How a Nanobody Meets a CRO Repressor-like Protein: Reading the Interface One Replacement at a Time

The target, a CRO repressor-like DNA-binding protein from Clostridium (the sequence may be one domain of it): MREKRCLTPLGITCKKMMVEKSISQAELAKRVGTSSKYLDLIFHGDRTGKKYILRIIRELGIDSENIKENYSL

The binder, a nanobody, as it stands at the start: QVQLVETGGGLVQPGGSLRLSCTASGFTFSISYMTWYRQAPGKQRELVAVILPNGRDTNYTDSVRGRFTISRDNTKNMVYLQMNSLKPEDTAVYYCNVLFSTSWGQGTQVTVSS

Here is the predicted structure of the unmutated complex.
């Protein structure tokens, strides 16, 4: 029986930011220049995604000052 | 608690080189995506480079590609940025971070000036 894949820490944060910014995975894929399926592979750690990772980070604003406000403990 | 300490900045002439170092703690470094950012006066902080946990896969913003090299040492929990062929446009405070952190170090000032 294949074990169910879990999201990586990258995948969890990216999915969370997509919800907060109201960006669907299909829309993120379009902005980044890849497919929704390939993003899913990246988020679950099945692919490194090095070609797209900088653009993913920029599109989601993970380095944004707004992220700091929303996720302070 | 994520903690990041950047060192290696300084004043250098155009065409010069600097090597920045980052000591990281408070998280599992070996599975983390590590980054360098920079912030020039009056500008927003921008992503410069990323290195994946395997230490081989990297990417760079276009303005530094071919001049800067990000690397990591998972045994020492360190990230580096080798900066060659420096230009005045590279003048900024440089910060390292892990992708999921909102905690920033003090950064290290790089000034490229004739």
């Amino acid at each position: 029986m294949r074990e169910k894949r879990c999201l990586t820490p990258l995948g969890i944060t990216c999915k969370k930011m997509m919800v907060e910014k109201s960006i669907s995975q299909a829309e993120l894929a379009k902005r980044v220049g890849t497919s929704s399926k390939y993003l899913d592979l990246i988020f679950h750690g099945d692919r490194t995604g090095k070609k797209y990772i900088l653009r993913i980070i920029r599109e989601l604003g993970i380095d944004s000052e707004n992220i700091k406000e929303n996720y302070s403990l | 608690q994520v903690q990041l300490v950047e060192t290696g900045g300084g004043l250098v002439q155009p065409g010069g080189s600097l090597r920045l170092s980052c000591t990281a703690s408070g998280f599992t470094f070996s599975i983390s995506y590590m980054t360098w950012y920079r912030q020039a006066p009056g500008k927003q902080r921008e992503l410069v480079a990323v290195i994946l946990p395997n230490g081989r896969d990297t990417n760079y913003t276009d303005s530094v590609r071919g001049r800067f090299t990000i690397s990591r040492d998972n045994t020492k929990n360190m990230v580096y940025l080798q900066m060659n062929s420096l230009k005045p446009e590279d003048t900024a405070v440089y910060y390292c971070n892990v992708l999921f952190s909102t905690s920033w170090g003090q950064g290290t000032q790089v000034t490229v000036s004739s």

Where do the two meet? The target offers a largely greasy surface built from helices, with P9, L10 and T13 on one side and I53, L54 and I57 on another. Beside it sit a loop residue, T48, and the positively charged K50. On the starting nanobody, Y33 in CDR1 packs against L10 and I53. In CDR2, V50 leans on L54, L52 touches T48 and K50, D57 forms a salt bridge with K50, and N59 hydrogen-bonds to K50's backbone. In CDR3, L99 meets I57 and F100 reaches P9, L10 and T13. Residues are numbered sequentially along each chain, not by an antibody scheme.

The structures and outcomes here are all computed by a structural model: they are likely, but no experiment has verified them. Each trial changes the best design so far, the incumbent, and is compared with it.

1. T102 sits near the end of CDR3. What does it cost to trim it slightly, with T102S? Almost nothing: the variant scores level with the incumbent, and the starting design stays in place. T102 packs on the target's I67 and K68, while S102 only grazes I67. Serine is the smaller side chain, so thinner contact is no surprise. The level result suggests that this contact carries little weight.

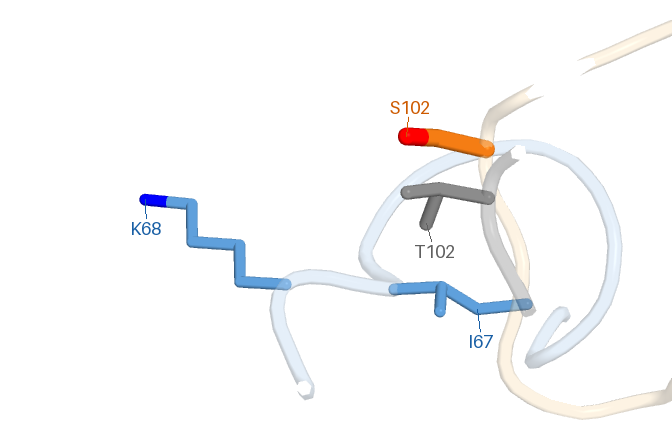
T102S in close-up, with the old side chain gray, the new one orange, and target residues I67 and K68 blue. Each close-up shows one of several predicted models, with close polar atoms joined by dashes; the description keeps to bonds found in a majority of the models.

2. N59, in CDR2, is polar, yet it has greasy neighbors. Would a greasy side chain serve better, as in N59L? The variant scores below the incumbent, which is kept. N59 does two jobs: its side chain hydrogen-bonds to the backbone of K50, and it packs on L54. With L59 the model finds no placement it trusts. Leucine cannot make a side-chain hydrogen bond, and that loss probably matters.

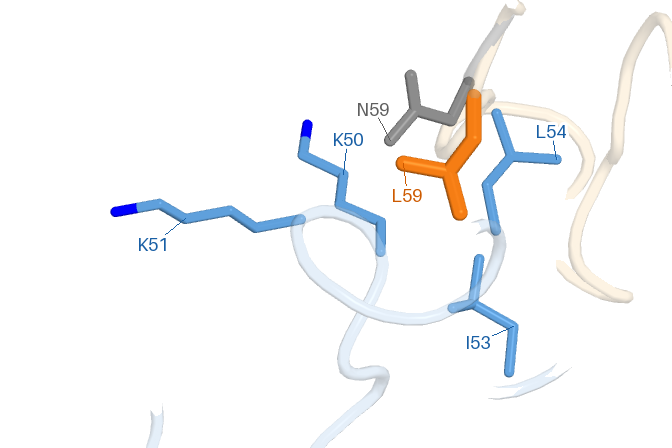
N59L, with the variant laid onto the earlier design's pose, near target residues K50, K51, I53 and L54.

3. D57, also in CDR2, carries a negative charge. Does the charge matter, or only the shape? D57N keeps nearly the same size and removes the charge. It scores below the incumbent, so D57 remains. The aspartate packs on K50 and forms a salt bridge with it; for N57 the predicted pose is unreliable. Neutral asparagine cannot pair with K50's positive charge, which is the likely reason for the drop.

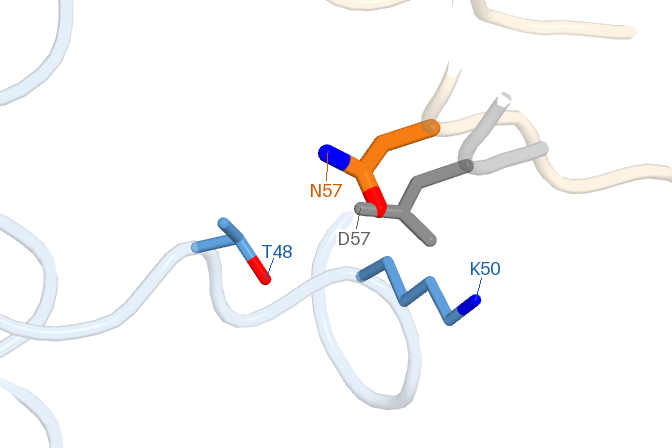
D57N in close-up, with target residues T48 and K50.

4. F100, in CDR3, is a large aromatic residue. Can a smaller greasy one stand in, as in F100V? This variant scores below the incumbent, and the phenylalanine is retained. F100 packs on P9, L10 and T13, whereas V100 leaves the model without a dependable pose. Valine is still greasy but much smaller, so it probably fills less of the space between those residues.

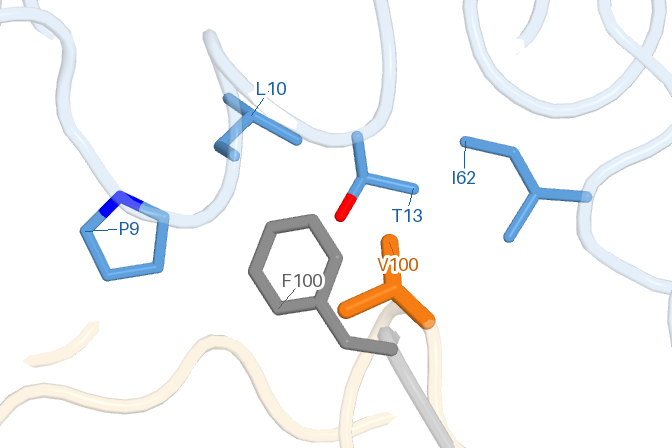
F100V, with the variant laid onto the earlier design's pose, near target residues P9, L10, T13 and I62.

5. Y33 is the CDR1 residue that touches both L10 and I53. What if its ring gives way to a flexible polar chain, as in Y33Q? The result scores below the incumbent, which does not change. The tyrosine's packing on those two greasy residues has no trustworthy counterpart once Q33 is in place. Glutamine is polar and has no ring, and it seems a poor partner for leucine and isoleucine.

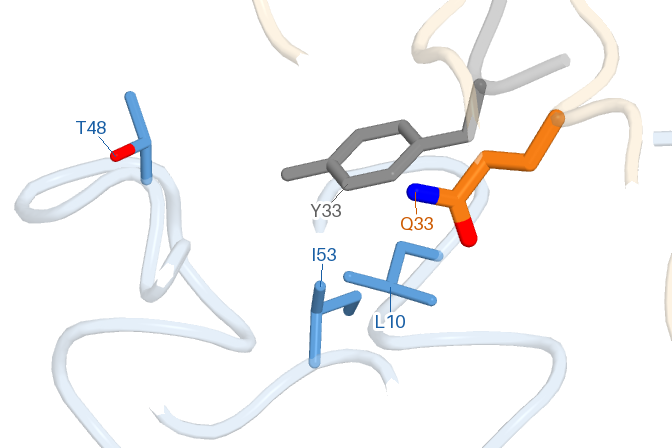
Y33Q in close-up, with target residues L10, T48 and I53.

6. L99, next to F100 in CDR3, packs on I57. What follows from a slightly smaller greasy residue, L99V? It scores above the incumbent and takes its place, so V99 is carried forward. V99 still packs on I57, and its backbone now hydrogen-bonds to the target's Y71. The neighborhood changes too: F100 gains M17, I57 and L60 while giving up L10, and Y37 lets go of D63. Perhaps the smaller side chain lets F100 settle among more greasy partners.

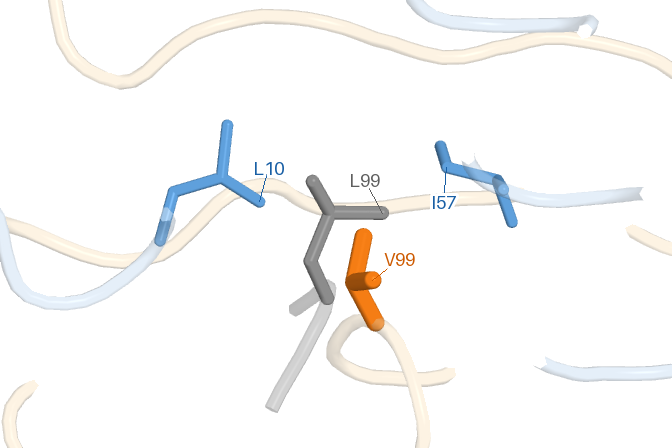
L99V in close-up, with target residues L10 and I57.

7. F100 now has a wider set of neighbors: T13, C14, M17, I57, L60, G61 and Y71. How does a negative charge fare there, with F100D? It scores below the incumbent, and F100 stays. The model offers no convincing pose for D100. A small charged side chain is a poor match for a mostly greasy setting, which probably explains the drop.

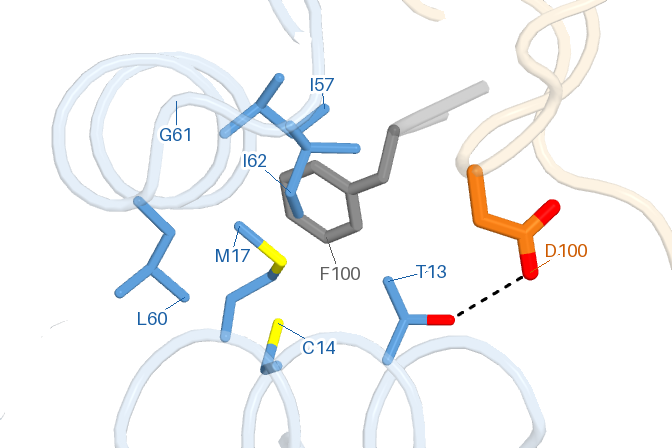
F100D in close-up, with target residues T13, C14, M17, I57, L60, G61 and I62.

8. V50, in CDR2, packs on L54 and I57. Since both are greasy, does a larger greasy residue gain by V50L? No, it scores below the incumbent, and V50 is kept. The valine's two contacts are not replaced by any that the model can place with confidence. Greasiness is preserved here, so size is the likelier culprit: there may be little room for a longer side chain.

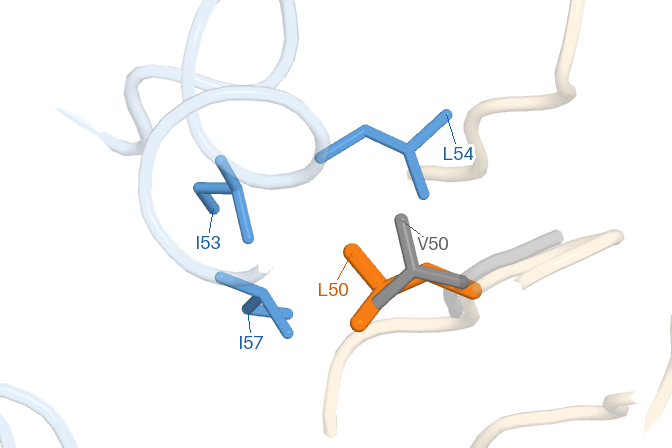
V50L in close-up, with target residues I53, L54 and I57.

9. What if the tip of CDR3 becomes much bulkier, with two replacements made together, F100W and S101W? The pair scores below the incumbent, which holds. F100 gives up its broad packing, S101 gives up a light touch on Y71, and neither tryptophan gets a reliable placement. Two large rings side by side may simply be too much bulk. Because they arrive together, the trial cannot say which one does the harm.

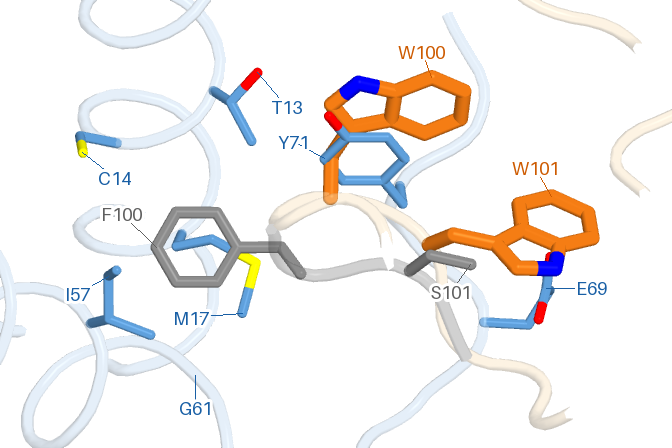
F100W and S101W, with the variant laid onto the earlier design's pose, near target residues T13, C14, M17, I57, G61, E69 and Y71.

10. Back to Y33 in CDR1: what remains if its side chain is removed altogether, by Y33G? The variant scores below the incumbent, and the tyrosine stays. Y33 packs on L10 and I53, but G33 holds no lasting contact with the target. Glycine has no side chain to offer those residues, so lost packing is the natural inference.

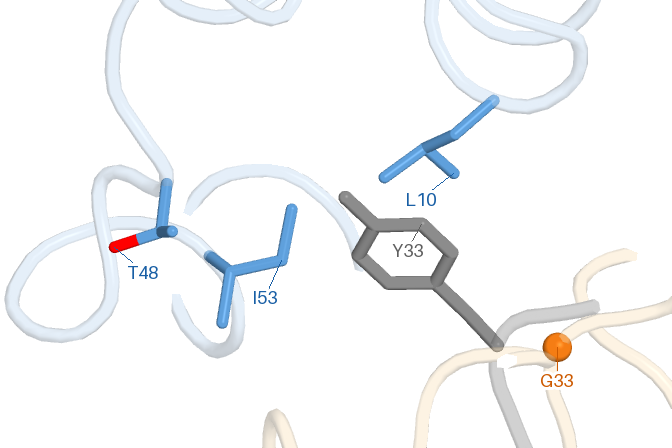
Y33G in close-up, with target residues L10, T48 and I53.

11. Can a smaller, more polar ring do the tyrosine's work? Here Y33H is paired with S101N in CDR3. Together they score above the incumbent, and both are carried forward. H33 packs on L10 and I53, just as Y33 does. At the other position, S101's slight touch on Y71 disappears, and N101 has no stable contact of its own. The retained packing shows that histidine can fill the place, but the gain belongs to the pair until something separates them.

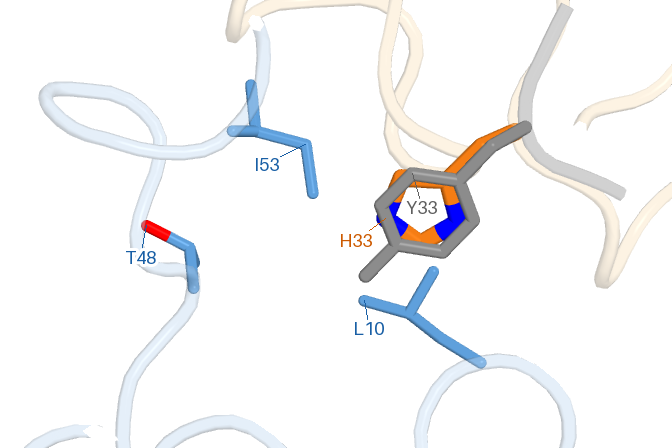
Y33H in close-up, with target residues L10, T48 and I53.

12. F100Y adds a single hydroxyl to the phenylalanine ring. Is so small a change harmless? Far from it: the variant scores far below the incumbent, and F100 is retained. F100 packs on T13, C14, M17, I57, L60 and G61, but Y100 reaches only P9 and T13. The whole pose shifts: V50 and V99 both lose I57, though V50 picks up I53 and Y37 meets D63. The added polar group probably sits poorly in greasy surroundings.

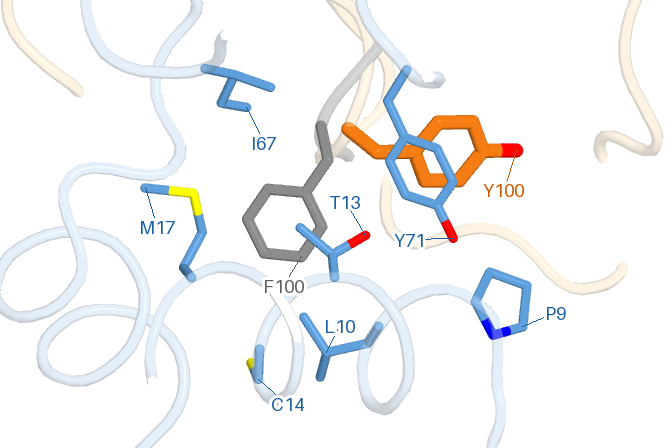
F100Y in close-up, with target residues P9, L10, T13, C14, M17, I67 and Y71.

13. D57 returns, this time with a shorter, uncharged replacement, D57T. How much is lost? A great deal, since it scores far below the incumbent, and the aspartate remains. D57 packs on K50 and holds it in a salt bridge; with T57 the model cannot commit to a pose. Threonine has no charge to offer K50, which again looks like the likely cause.

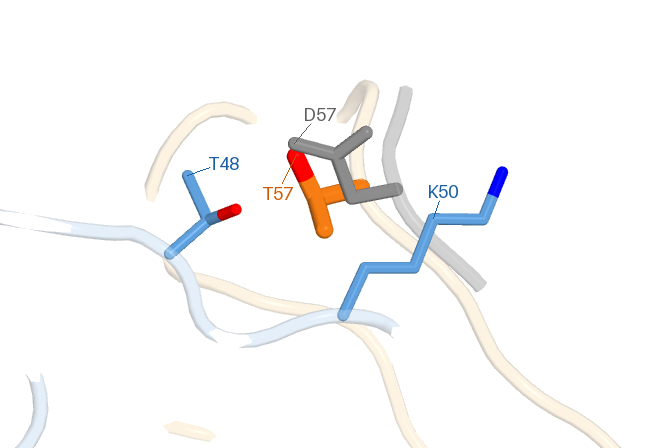
D57T in close-up, with target residues T48 and K50.

14. L52, in CDR2, packs only on T48 in the current design. What might a large ring with a hydroxyl do there, with L52Y? It scores above the incumbent and replaces it, so Y52 is carried forward. The Y52 side chain hydrogen-bonds to the backbone of T48 and K50 and packs on T48, K50 and I53. V50 also gains I53, while H33 gives it up. Tyrosine is both larger than leucine and able to hydrogen-bond, and this spot appears to use both traits.

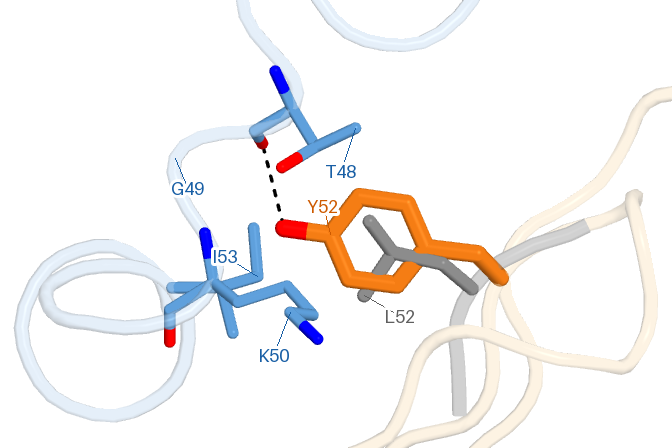
L52Y in close-up, with target residues T48, G49, K50 and I53.

15. V50 now packs on I53, L54 and I57. Would the largest side chain of all, in V50W, cover them better? The variant scores far below the incumbent, and V50 stays. The binder takes up a different pose, in which W50 packs on L7, T8 and P9 and its side chain hydrogen-bonds to the backbone of L7. It makes real contacts, then, but in another place. Tryptophan is probably too bulky for the original spot.

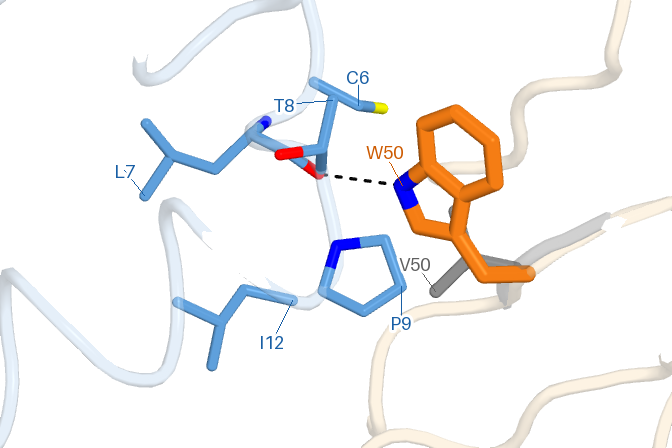
V50W, with the old binder laid onto the new pose, near target residues C6, L7, T8, P9 and I12.

16. Does D57N read differently now that the surroundings have changed? This time it scores level with the incumbent, which still keeps D57. N57 packs on K50 as the aspartate does, but without the salt bridge. In the earlier background the same replacement did worse. Y52 now holds K50 as well, which may make the charge less critical, though other residues differ too.

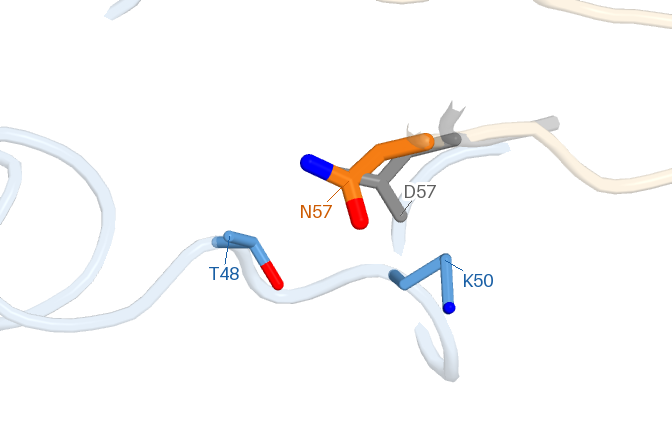
D57N in the later background, with target residues T48 and K50.

17. T35, in CDR1, only brushes I57. Is a residue with so little contact free to change, as in T35D? It is not: the variant scores far below the incumbent, and T35 remains. No believable pose emerges for D35. Bringing a negative charge close to greasy I57 is a plausible reason, but the slight contact alone does not account for so large a fall.

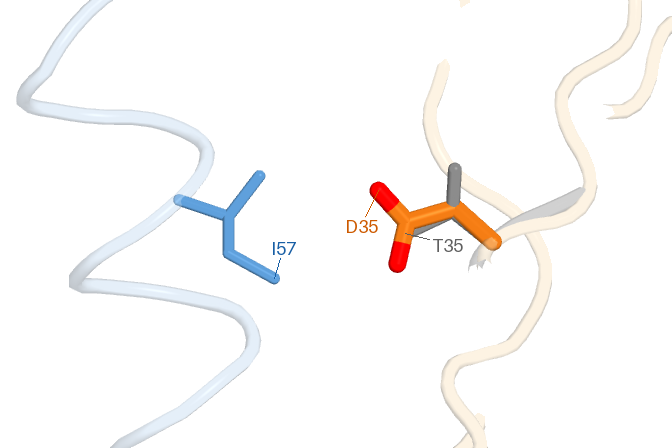
T35D, with the variant laid onto the earlier design's pose, near target residue I57.

18. N101 came in alongside H33. What happens when it goes back to serine, with N101S? The variant scores above the incumbent and replaces it, with H33 left in place. Neither N101 nor S101 keeps a steady contact with the target, so the contacts do not explain the gain. It does hint that asparagine was not the helpful half of the earlier pair, though Y52 has arrived in between.

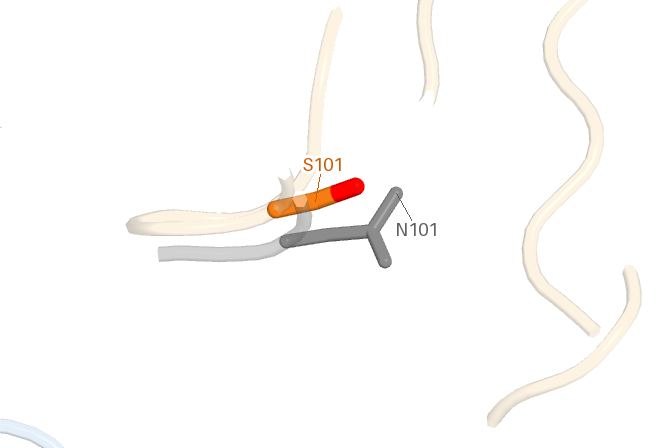
N101S in close-up, where no target residue lies close enough to be drawn.

The best design overall is therefore the starting nanobody with Y33H, L52Y and L99V, and it is predicted to score far above the start: QVQLVETGGGLVQPGGSLRLSCTASGFTFSISHMTWYRQAPGKQRELVAVIYPNGRDTNYTDSVRGRFTISRDNTKNMVYLQMNSLKPEDTAVYYCNVVFSTSWGQGTQVTVSS

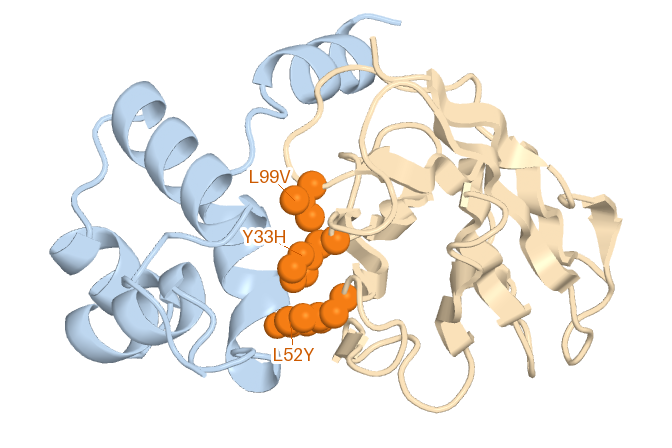
The whole final complex, with the target pale blue, the binder pale orange, and the side chains that differ from the start shown as orange spheres.

What, then, does this target want from a binder? The predictions favor a phenylalanine at 100, set among T13, C14, M17, I57, L60 and G61. Valine, aspartate and tyrosine all fall short there, and tryptophan does too, though it was tried only together with S101W. Nearby, the predictions favor compact valines: at 99 over leucine, and at 50 over leucine and tryptophan, against I53, L54 and I57.

Around K50 the needs are more polar. Y52 combines packing with hydrogen bonds to the backbone of T48 and K50. N59 also hydrogen-bonds to K50's backbone, and leucine is a poor substitute. An aspartate at 57 is the safer choice, since threonine fails badly, but asparagine is tolerated in the later background.

At 33, a ring that packs on L10 is favored over glutamine or glycine. Histidine looks good, though it was first tried with S101N. Position 102 accepts threonine or serine, and 101 prefers serine to asparagine for reasons the contacts do not show.

What should be avoided? The predictions speak against charge at 100 or 35, extra bulk at 50, and the assumption that a residue with little contact, such as T35, can be changed freely.